Q: A lone tryptophan sits among the strands of this target, a PaaI family thioesterase from Euzebyales. How does the starting design, an 85-residue minibinder, meet it?

The target sequence: MPTPEEVRRRFAGTPLYPLLGIALVEIEPDRVVAAMTAAAVHCNIDGVVHGGLYGLLADTAMGCAARTGQSAGSRNKTLEMSVDFFAGAAAGDRLRAEGVVTARAGRFAWAEATVTAAPGDEPPRPIGRARSLNYEVPSG

The starting binder: PPRLIGLEVLSRDGDKGRVRVYFLEREEPVDTDANVYPSKAGNVIFNIIVPLDEDSLYVAAIEVDDDGRILDVQAARVLLEVLRQ

A model of the two together, with the target as the first chain:
Amino acid sequence: MPTPEEVRRRFAGTPLYPLLGIALVEIEPDRVVAAMTAAAVHCNIDGVVHGGLYGLLADTAMGCAARTGQSAGSRNKTLEMSVDFFAGAAAGDRLRAEGVVTARAGRFAWAEATVTAAPGDEPPRPIGRARSLNYEVPSG
Amino acid sequence: PPRLIGLEVLSRDGDKGRVRVYFLEREEPVDTDANVYPSKAGNVIFNIIVPLDEDSLYVAAIEVDDDGRILDVQAARVLLEVLRQ
């Protein structure tokens, strides 16, 4: 089982995450929280956060959660993901995705995530939800 | 993926079981091994992996309540070639 440090190391080696300001803020067995603060670069011309980022943040959390139950040296492959969008988000909002593994069978893991936004000092509210099917690709 | 419309538990021992699953698109059910997993709501999740054809699998997690009603199905058709890459 990879340690939290091993999960963080592989995450940190992926340039996409620091480019977008995505960080892992909690790592536990079967549960990972990813976070980012929305900025103008994440938004469309109307200042609304691009919906694809809900999916990316959620997939990060769910994939890393799946990773916590996989063998050292393996890697996670997301096979399918769906995202429900409840509400928009804007620059300045603090976004979080809590990814949780709901079941495992063989090399497959099912996960779900809740995506929330917290404008300014306001409490977080749900803005989206995701589900995914994940697969452990063996070390080769 | 095909639409799962029914599930019968044939046997269960710990985190393993056998189930009979019914698909809308098929006349005959499929008997298959399943992993058994607790849901966070206190229900039971059956996980199955069933060959659909020579190129693909039906992969599903099926949440069932105490009365045997299907509460949720998370299913996908997974191409075998994707698993080998």
């Amino acid at each position: 089982m990879p340690t939290p440090e091993e999960v963080r190391r592989r995450f940190a080696g992926t340039p996409l995450y620091p480019l977008l300001g995505i960080a892992l803020v909690e790592i536990e067995p079967d549960r990972v929280v990813a976070a980012m603060t929305a900025a103008a670069v994440h938004c469309n011309i109307d200042g609304v956060v691009h919906g694809g980022l809900y999916g990316l943040l959620a997939d990060t959390a769910m994939g890393c959660a799946a990773r916590t139950g996989q063998s050292a040296g393996s890697r996670n492959k997301t096979l399918e993901m769906s995202v429900d969008f409840f509400a928009g988000a804007a620059a300045g909002d603090r976004l979080r995705a809590e990814g949780v593994v709901t079941a495992r069978a063989g090399r497959f893991a099912w996960a779900e995530a809740t995506v929330t936004a917290a404008p300014g000092d306001e409490p977080p509210r749900p803005i989206g939800r995701a589900r995914s099917l994940n697969y452990e690709v063996p070390s080769g | 993926p095909p639409r799962l419309i029914g599930l019968e538990v044939l046997s269960r021992d710990g985190d393993k079981g056998r189930v009979r699953v019914y698909f809308l698109e098929r006349e005959e059910p499929v008997d298959t091994d399943a992993n058994v997993y607790p849901s966070k709501a206190g229900n039971v999740i059956f996980n199955i992996i069933v060959p659909l054809d020579e190129d693909s699998l039906y992969v599903a997690a099926i949440e069932v309540d105490d009365d045997g009603r299907i509460l949720d199905v998370q299913a996908a058709r997974v191409l075998l070639e994707v698993l080998r890459q």

A: The binder lays Val59, Ala61 and Gln74 against that tryptophan, the target's Trp110, and reaches across the neighbouring strands. All structures and outcomes here are computed predictions about the interface, not measurements.

Q: I'm deciding whether to order the binder's p.Leu83Val variant. Does it bind better or worse than the starting design?

A: Worse; predicted binding drops sharply. Leu83, in the binder's helix, rests against the target's Leu79, Phe108 and Tyr135. With valine there, no reliable arrangement of the two proteins emerges. Valine is shorter and less comfortable in a helix, so it may fail to reach this hydrophobic patch.

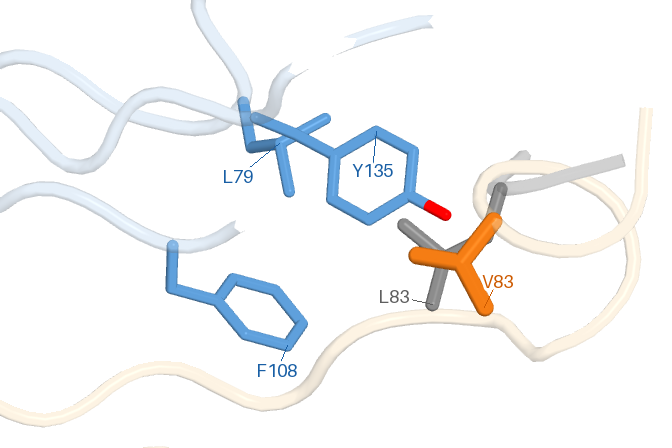
The p.Leu83Val mutation beside target Leu79, Phe108 and Tyr135, with the old side chain gray, the new one orange and the target's residues blue. Dashes in these pictures mark polar contacts in a single prediction; some don't hold up in repeat predictions, and the text doesn't count them.

Q: What's the binding verdict on p.Asp72Ser?

A: Unfavorable: much weaker binding is expected. Asp72, on the binder's sixth strand, forms a salt bridge with the target's Arg131. Serine has no charge to offer the arginine, which may be why the variant cannot be placed with confidence.

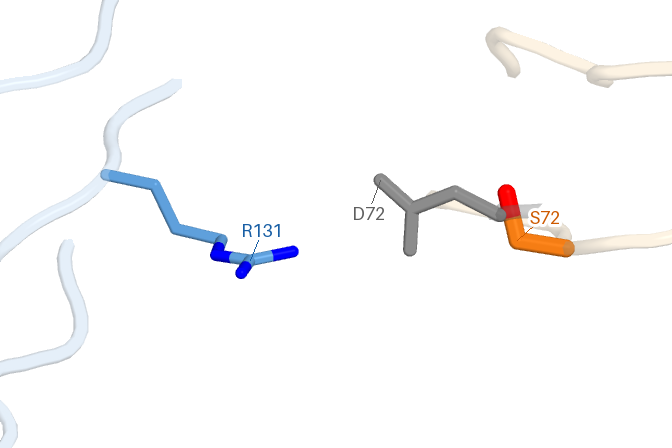
The p.Asp72Ser mutation beside target Arg131.

Q: How does p.Ala60Asp look for binding?

A: Poor; modelled binding deteriorates badly. Ala60, on the binder's fifth strand, only grazes the target's Trp110, and the variant's position is uncertain. So slight a contact explains little, though a larger, charged side chain may disturb the binder's own packing.

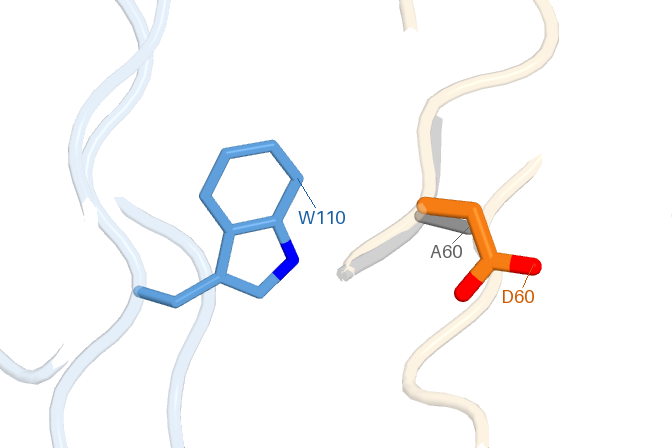
The p.Ala60Asp mutation beside target Trp110.

Q: Does p.Asp72Glu represent an improvement?

A: No, a large predicted regression, with no dependable model of the complex. Glutamate keeps the negative charge that pairs with the target's Arg131 but carries it one carbon farther out. Charge alone is apparently insufficient, and the reach of the side chain may matter too.

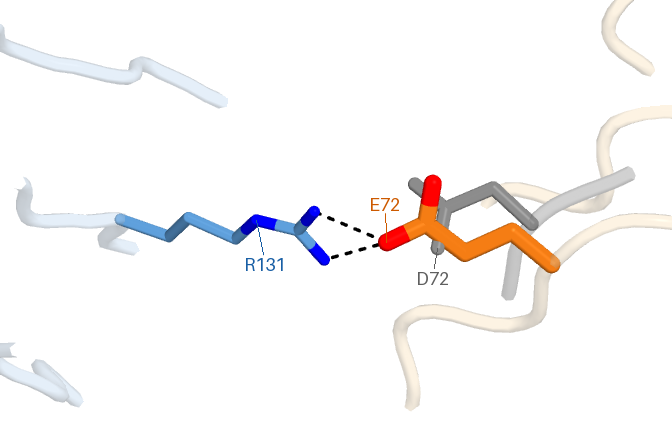
The p.Asp72Glu mutation with target Arg131.

Q: Say whether p.Asp72Leu hurts or helps binding.

A: It hurts, according to the prediction. Leucine loses the salt bridge to the target's Arg131 and finds no lasting partner. The binder's Gln74 also loses its backbone hydrogen bond to Trp110 and its packing against Arg131, while binder Asn47 shifts from Trp110 to the target's Ala103. Binder Asn35 gains a hydrogen bond to the backbone of target Arg104, and binder Leu57 meets target Phe108, but these additions seem not to compensate.

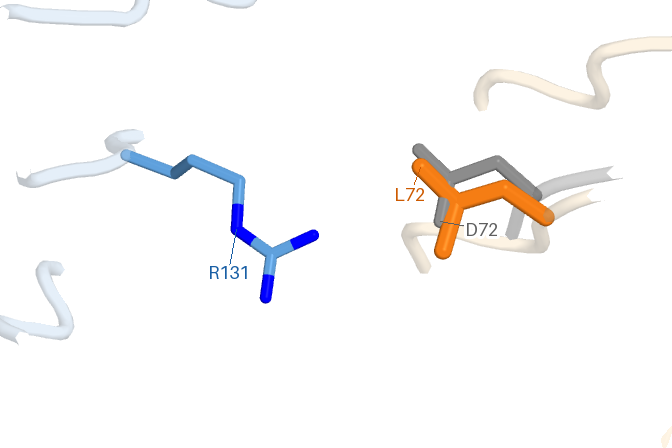
The p.Asp72Leu mutation with target Arg131.

Q: Where does p.Ile49Met land relative to the best design so far?

A: Far below it in predicted binding, so the starting design stays. Ile49, on the binder's fourth strand, leans against the target's Phe108, whereas the methionine variant has no clear placement. Both residues are hydrophobic, but the stiffer, branched isoleucine may better support the strand and fit the ring.

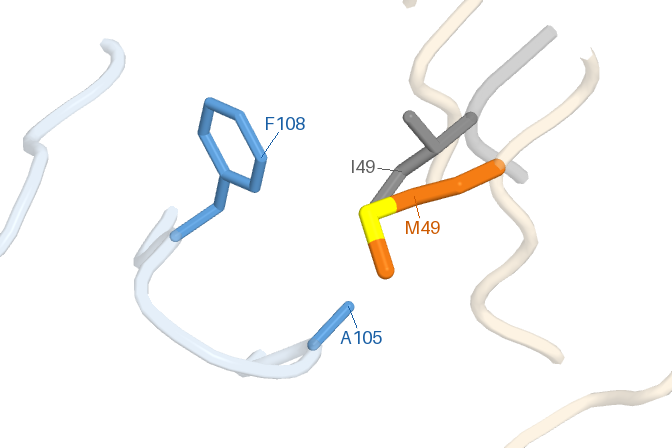
The p.Ile49Met mutation beside target Ala105 and Phe108.

Q: If I order p.Leu83Pro, should I expect better or worse binding?

A: Worse; computed binding falls steeply, and the way the proteins meet is left unresolved. Proline lacks the backbone hydrogen that helices use for bonding, and it probably cannot cover the target's Leu79, Phe108 and Tyr135 as leucine does.

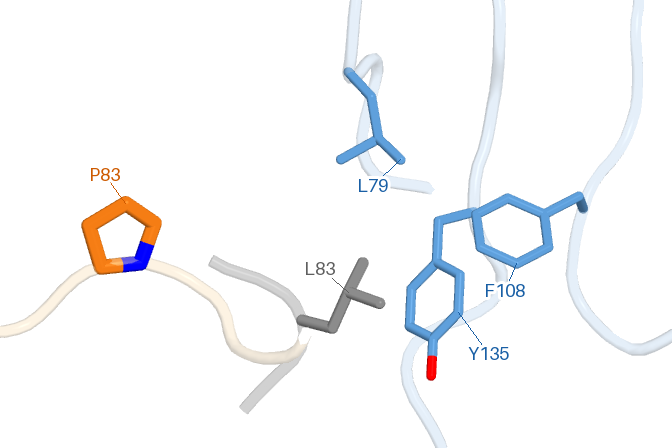
The p.Leu83Pro variant laid onto the earlier design's pose, with target Leu79, Phe108 and Tyr135.

Q: What's the verdict on the next step, p.Lys40Asn?

A: Unfavorable: far weaker predicted binding. Lys40 reaches from a binder loop to form a salt bridge with the target's Glu112. Asparagine is shorter and neutral, so losing that attraction is a plausible cause, although the variant's structure is too uncertain to confirm it.

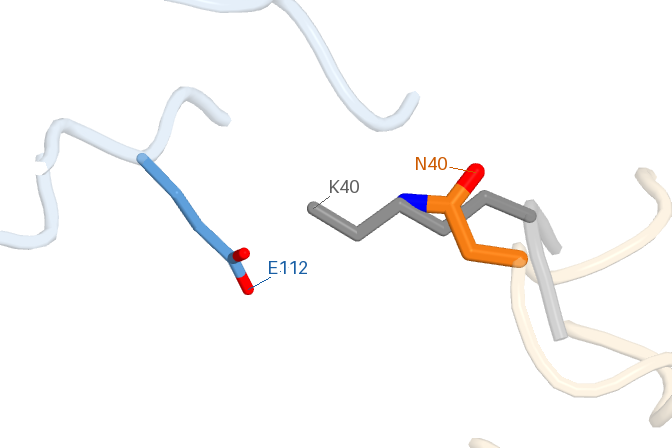
The p.Lys40Asn mutation beside target Glu112.

Q: How does p.Val78Gly look?

A: Poor; expected binding deteriorates greatly, and no convincing complex appears. Val78, on the binder's sixth strand, sits against the target's Leu79. Glycine removes that hydrophobic side chain and may also loosen the strand.

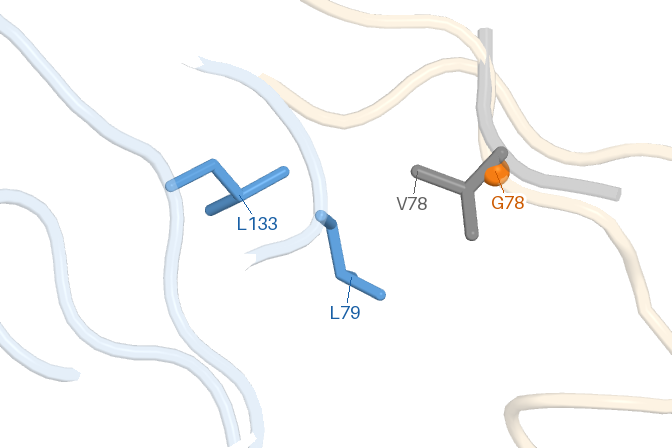
The p.Val78Gly variant laid onto the earlier design's pose, with target Leu79 and Leu133.

Q: Is p.Ile45Leu an improvement in binding?

A: No, it is predicted to be a major regression. Ile45, on the binder's fourth strand, merely brushes the target's Thr102 and Ala103, yet the variant has no trustworthy fit. The contacts don't explain this. Moving the side chain's branch point may unsettle the binder's own sheet.

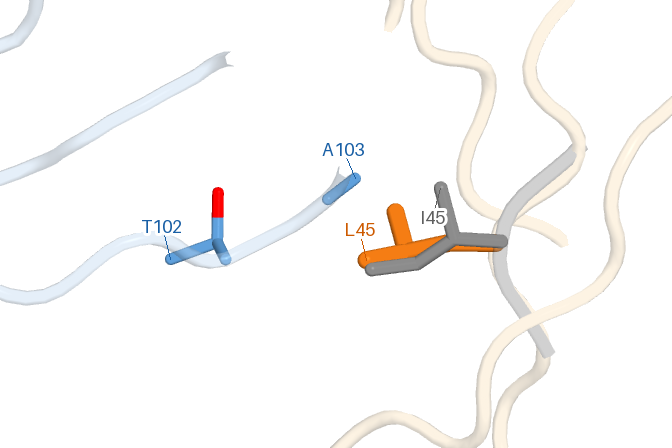
The p.Ile45Leu mutation beside target Thr102 and Ala103.

Q: Does p.Ala60Val help or hurt?

A: It hurts modelled binding severely and leaves the binder's placement in doubt. The original alanine hardly meets the target's Trp110. Since hydrophobic valine and charged aspartate both fare badly, the simplest inference is that this position has little spare room.

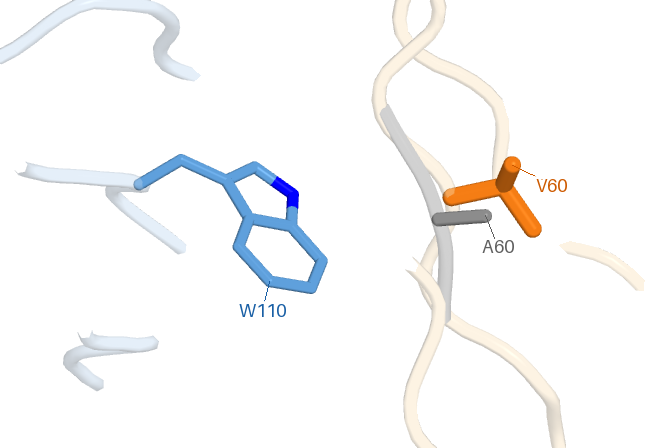
The p.Ala60Val mutation with target Trp110.

Q: Where does p.Leu83Phe stand against the best design so far?

A: Far below it in the predictions, without a reliable bound structure. Phenylalanine is hydrophobic, but its broad ring may not fit among the target's Leu79, Phe108 and Tyr135. Together with valine and proline, it suggests that this patch prefers leucine's particular size and shape.

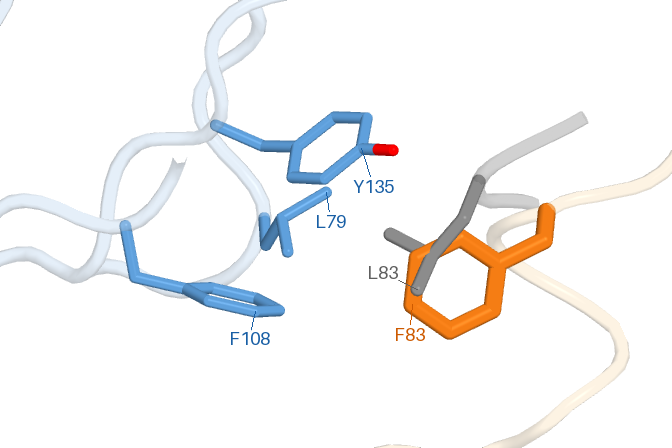
The p.Leu83Phe mutation with target Leu79, Phe108 and Tyr135.

Q: I'm considering an order for p.Ala76Gly. Does it bind better or worse?

A: Worse; predicted binding drops a long way, and the complex becomes uncertain. Ala76, on the binder's sixth strand, has only glancing contact with the target's Glu80 and Leu133, too little to explain the loss. As at binder position 78, glycine may make the strand too flexible.

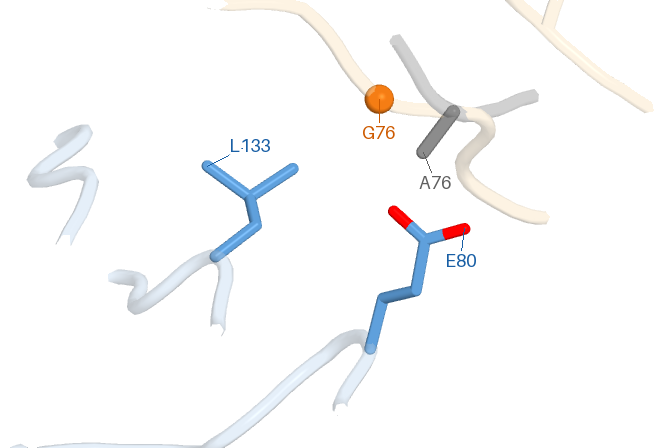
The p.Ala76Gly mutation beside target Glu80 and Leu133.

Q: What's the binding verdict on p.Tyr37Gln?

A: Favorable: stronger binding is predicted. Tyr37, on the binder's third strand, lies across the target's Thr102, Ala103 and Arg104. Glutamine keeps the contact with Ala103 and adds hydrogen bonds to the backbone of Thr102 and Arg104. Its amide can both donate and accept such bonds, which probably suits this accessible stretch of backbone and outweighs binder Asn35 losing contact with target Ala105. The mutation is kept, making this the best design so far.

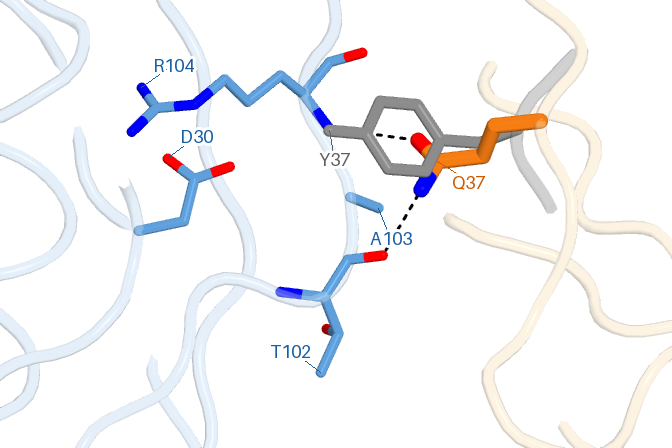
The p.Tyr37Gln mutation beside target Asp30, Thr102, Ala103 and Arg104.

Q: Building on that design, how does p.Gln37His look?

A: Poor; computed binding deteriorates sharply. Histidine still touches the target's Ala103 but loses the backbone hydrogen bonds, perhaps because its ring, like tyrosine's, cannot aim its polar atoms as glutamine does. Binder Asn35 gains a hydrogen bond to the backbone of target Arg104, and binder Lys40 pairs with target Glu112, apparently without making up the difference. Gln37 stays.

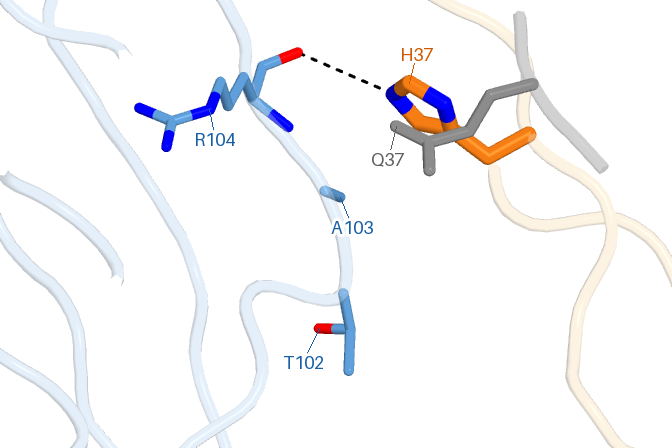
The p.Gln37His mutation with target Thr102, Ala103 and Arg104.

Q: Does p.Asp72Thr improve on the best design so far?

A: No, predicted binding regresses. Threonine generally suits strands, but it gives up the salt bridge to the target's Arg131 and makes no consistent contact instead. With serine, glutamate and leucine also doing worse, the position seems to need both aspartate's charge and its length.

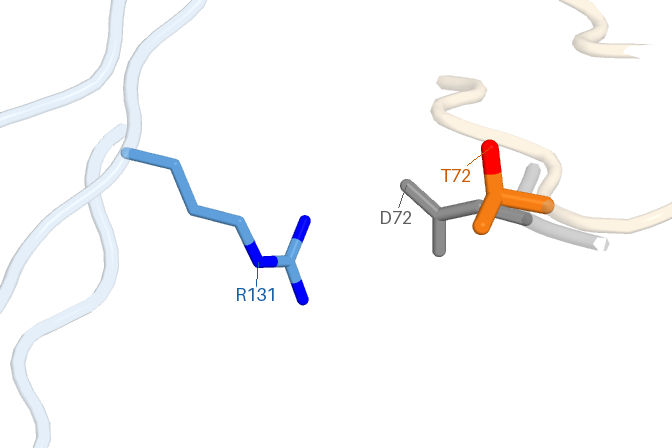
The p.Asp72Thr mutation beside target Arg131.

Q: Say whether the next step, p.Asn47Ala, hurts or helps.

A: It helps predicted binding greatly and is carried forward. In the Gln37 design, Asn47 on the binder's fourth strand touches the target's Ala105, whereas alanine settles against Trp110. A small nonpolar group may fit beside that ring without the cost of burying an amide. Meanwhile, binder Asn35 gains a hydrogen bond to the backbone of target Arg104, and Gln37 loses its bond to target Thr102, so some of the effect may come from this rearrangement.

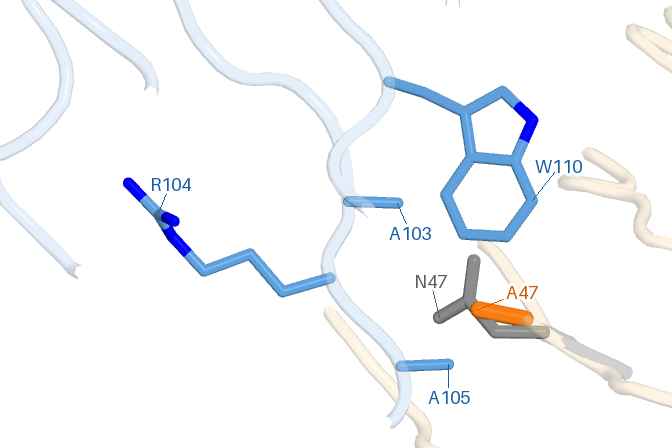
The p.Asn47Ala mutation beside target Ala103, Arg104, Ala105 and Trp110.

Q: Which design is best overall?

A: The one carrying p.Tyr37Gln and p.Asn47Ala. It is predicted to bind far better than the starting design, and its interface is modelled with confidence.

Its sequence: PPRLIGLEVLSRDGDKGRVRVYFLEREEPVDTDANVQPSKAGNVIFAIIVPLDEDSLYVAAIEVDDDGRILDVQAARVLLEVLRQ

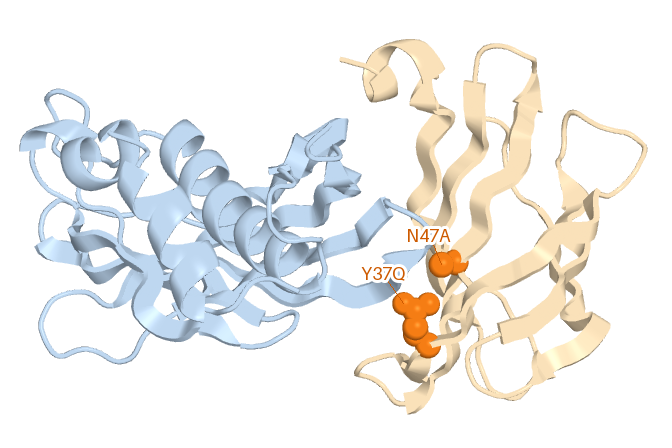
The whole final complex, with the target pale blue, the binder pale orange and the side chains changed by p.Tyr37Gln and p.Asn47Ala as orange spheres.

Q: What does this target want from a binder?

A: The predictions favor a closely fitted hydrophobic centre. The binder's Ala47, Val59 and Ala61 offer compact side chains to the target's Trp110, while binder Ile49, Leu57, Val59 and Val78 meet target Phe108. Binder Val78 also covers target Leu79, and leucine is the preferred residue among those tried at binder position 83, against target Leu79, Phe108 and Tyr135.

Around that centre, they favor well-placed polar groups. The amide-bearing Asn35 and Gln37 of the binder hydrogen-bond to the backbone of target Arg104, and the short, acidic Asp72 pairs with target Arg131. Backbone hydrogen bonds join binder Gln74, Val82 and Gln85 to target Trp110, Lys77 and Arg75, respectively. Binder Lys40 is preferred over asparagine in the starting design, although its salt bridge is not among the final contacts.

On the binder, the predictions disfavor glycine at strand positions 76 and 78, larger residues at 60, the rings tried at 37, and every tested replacement of Asp72. They also urge caution with swaps that look conservative, since p.Ile45Leu, p.Ile49Met, p.Asp72Glu and p.Leu83Val all keep the chemical class and are all expected to bind much more weakly.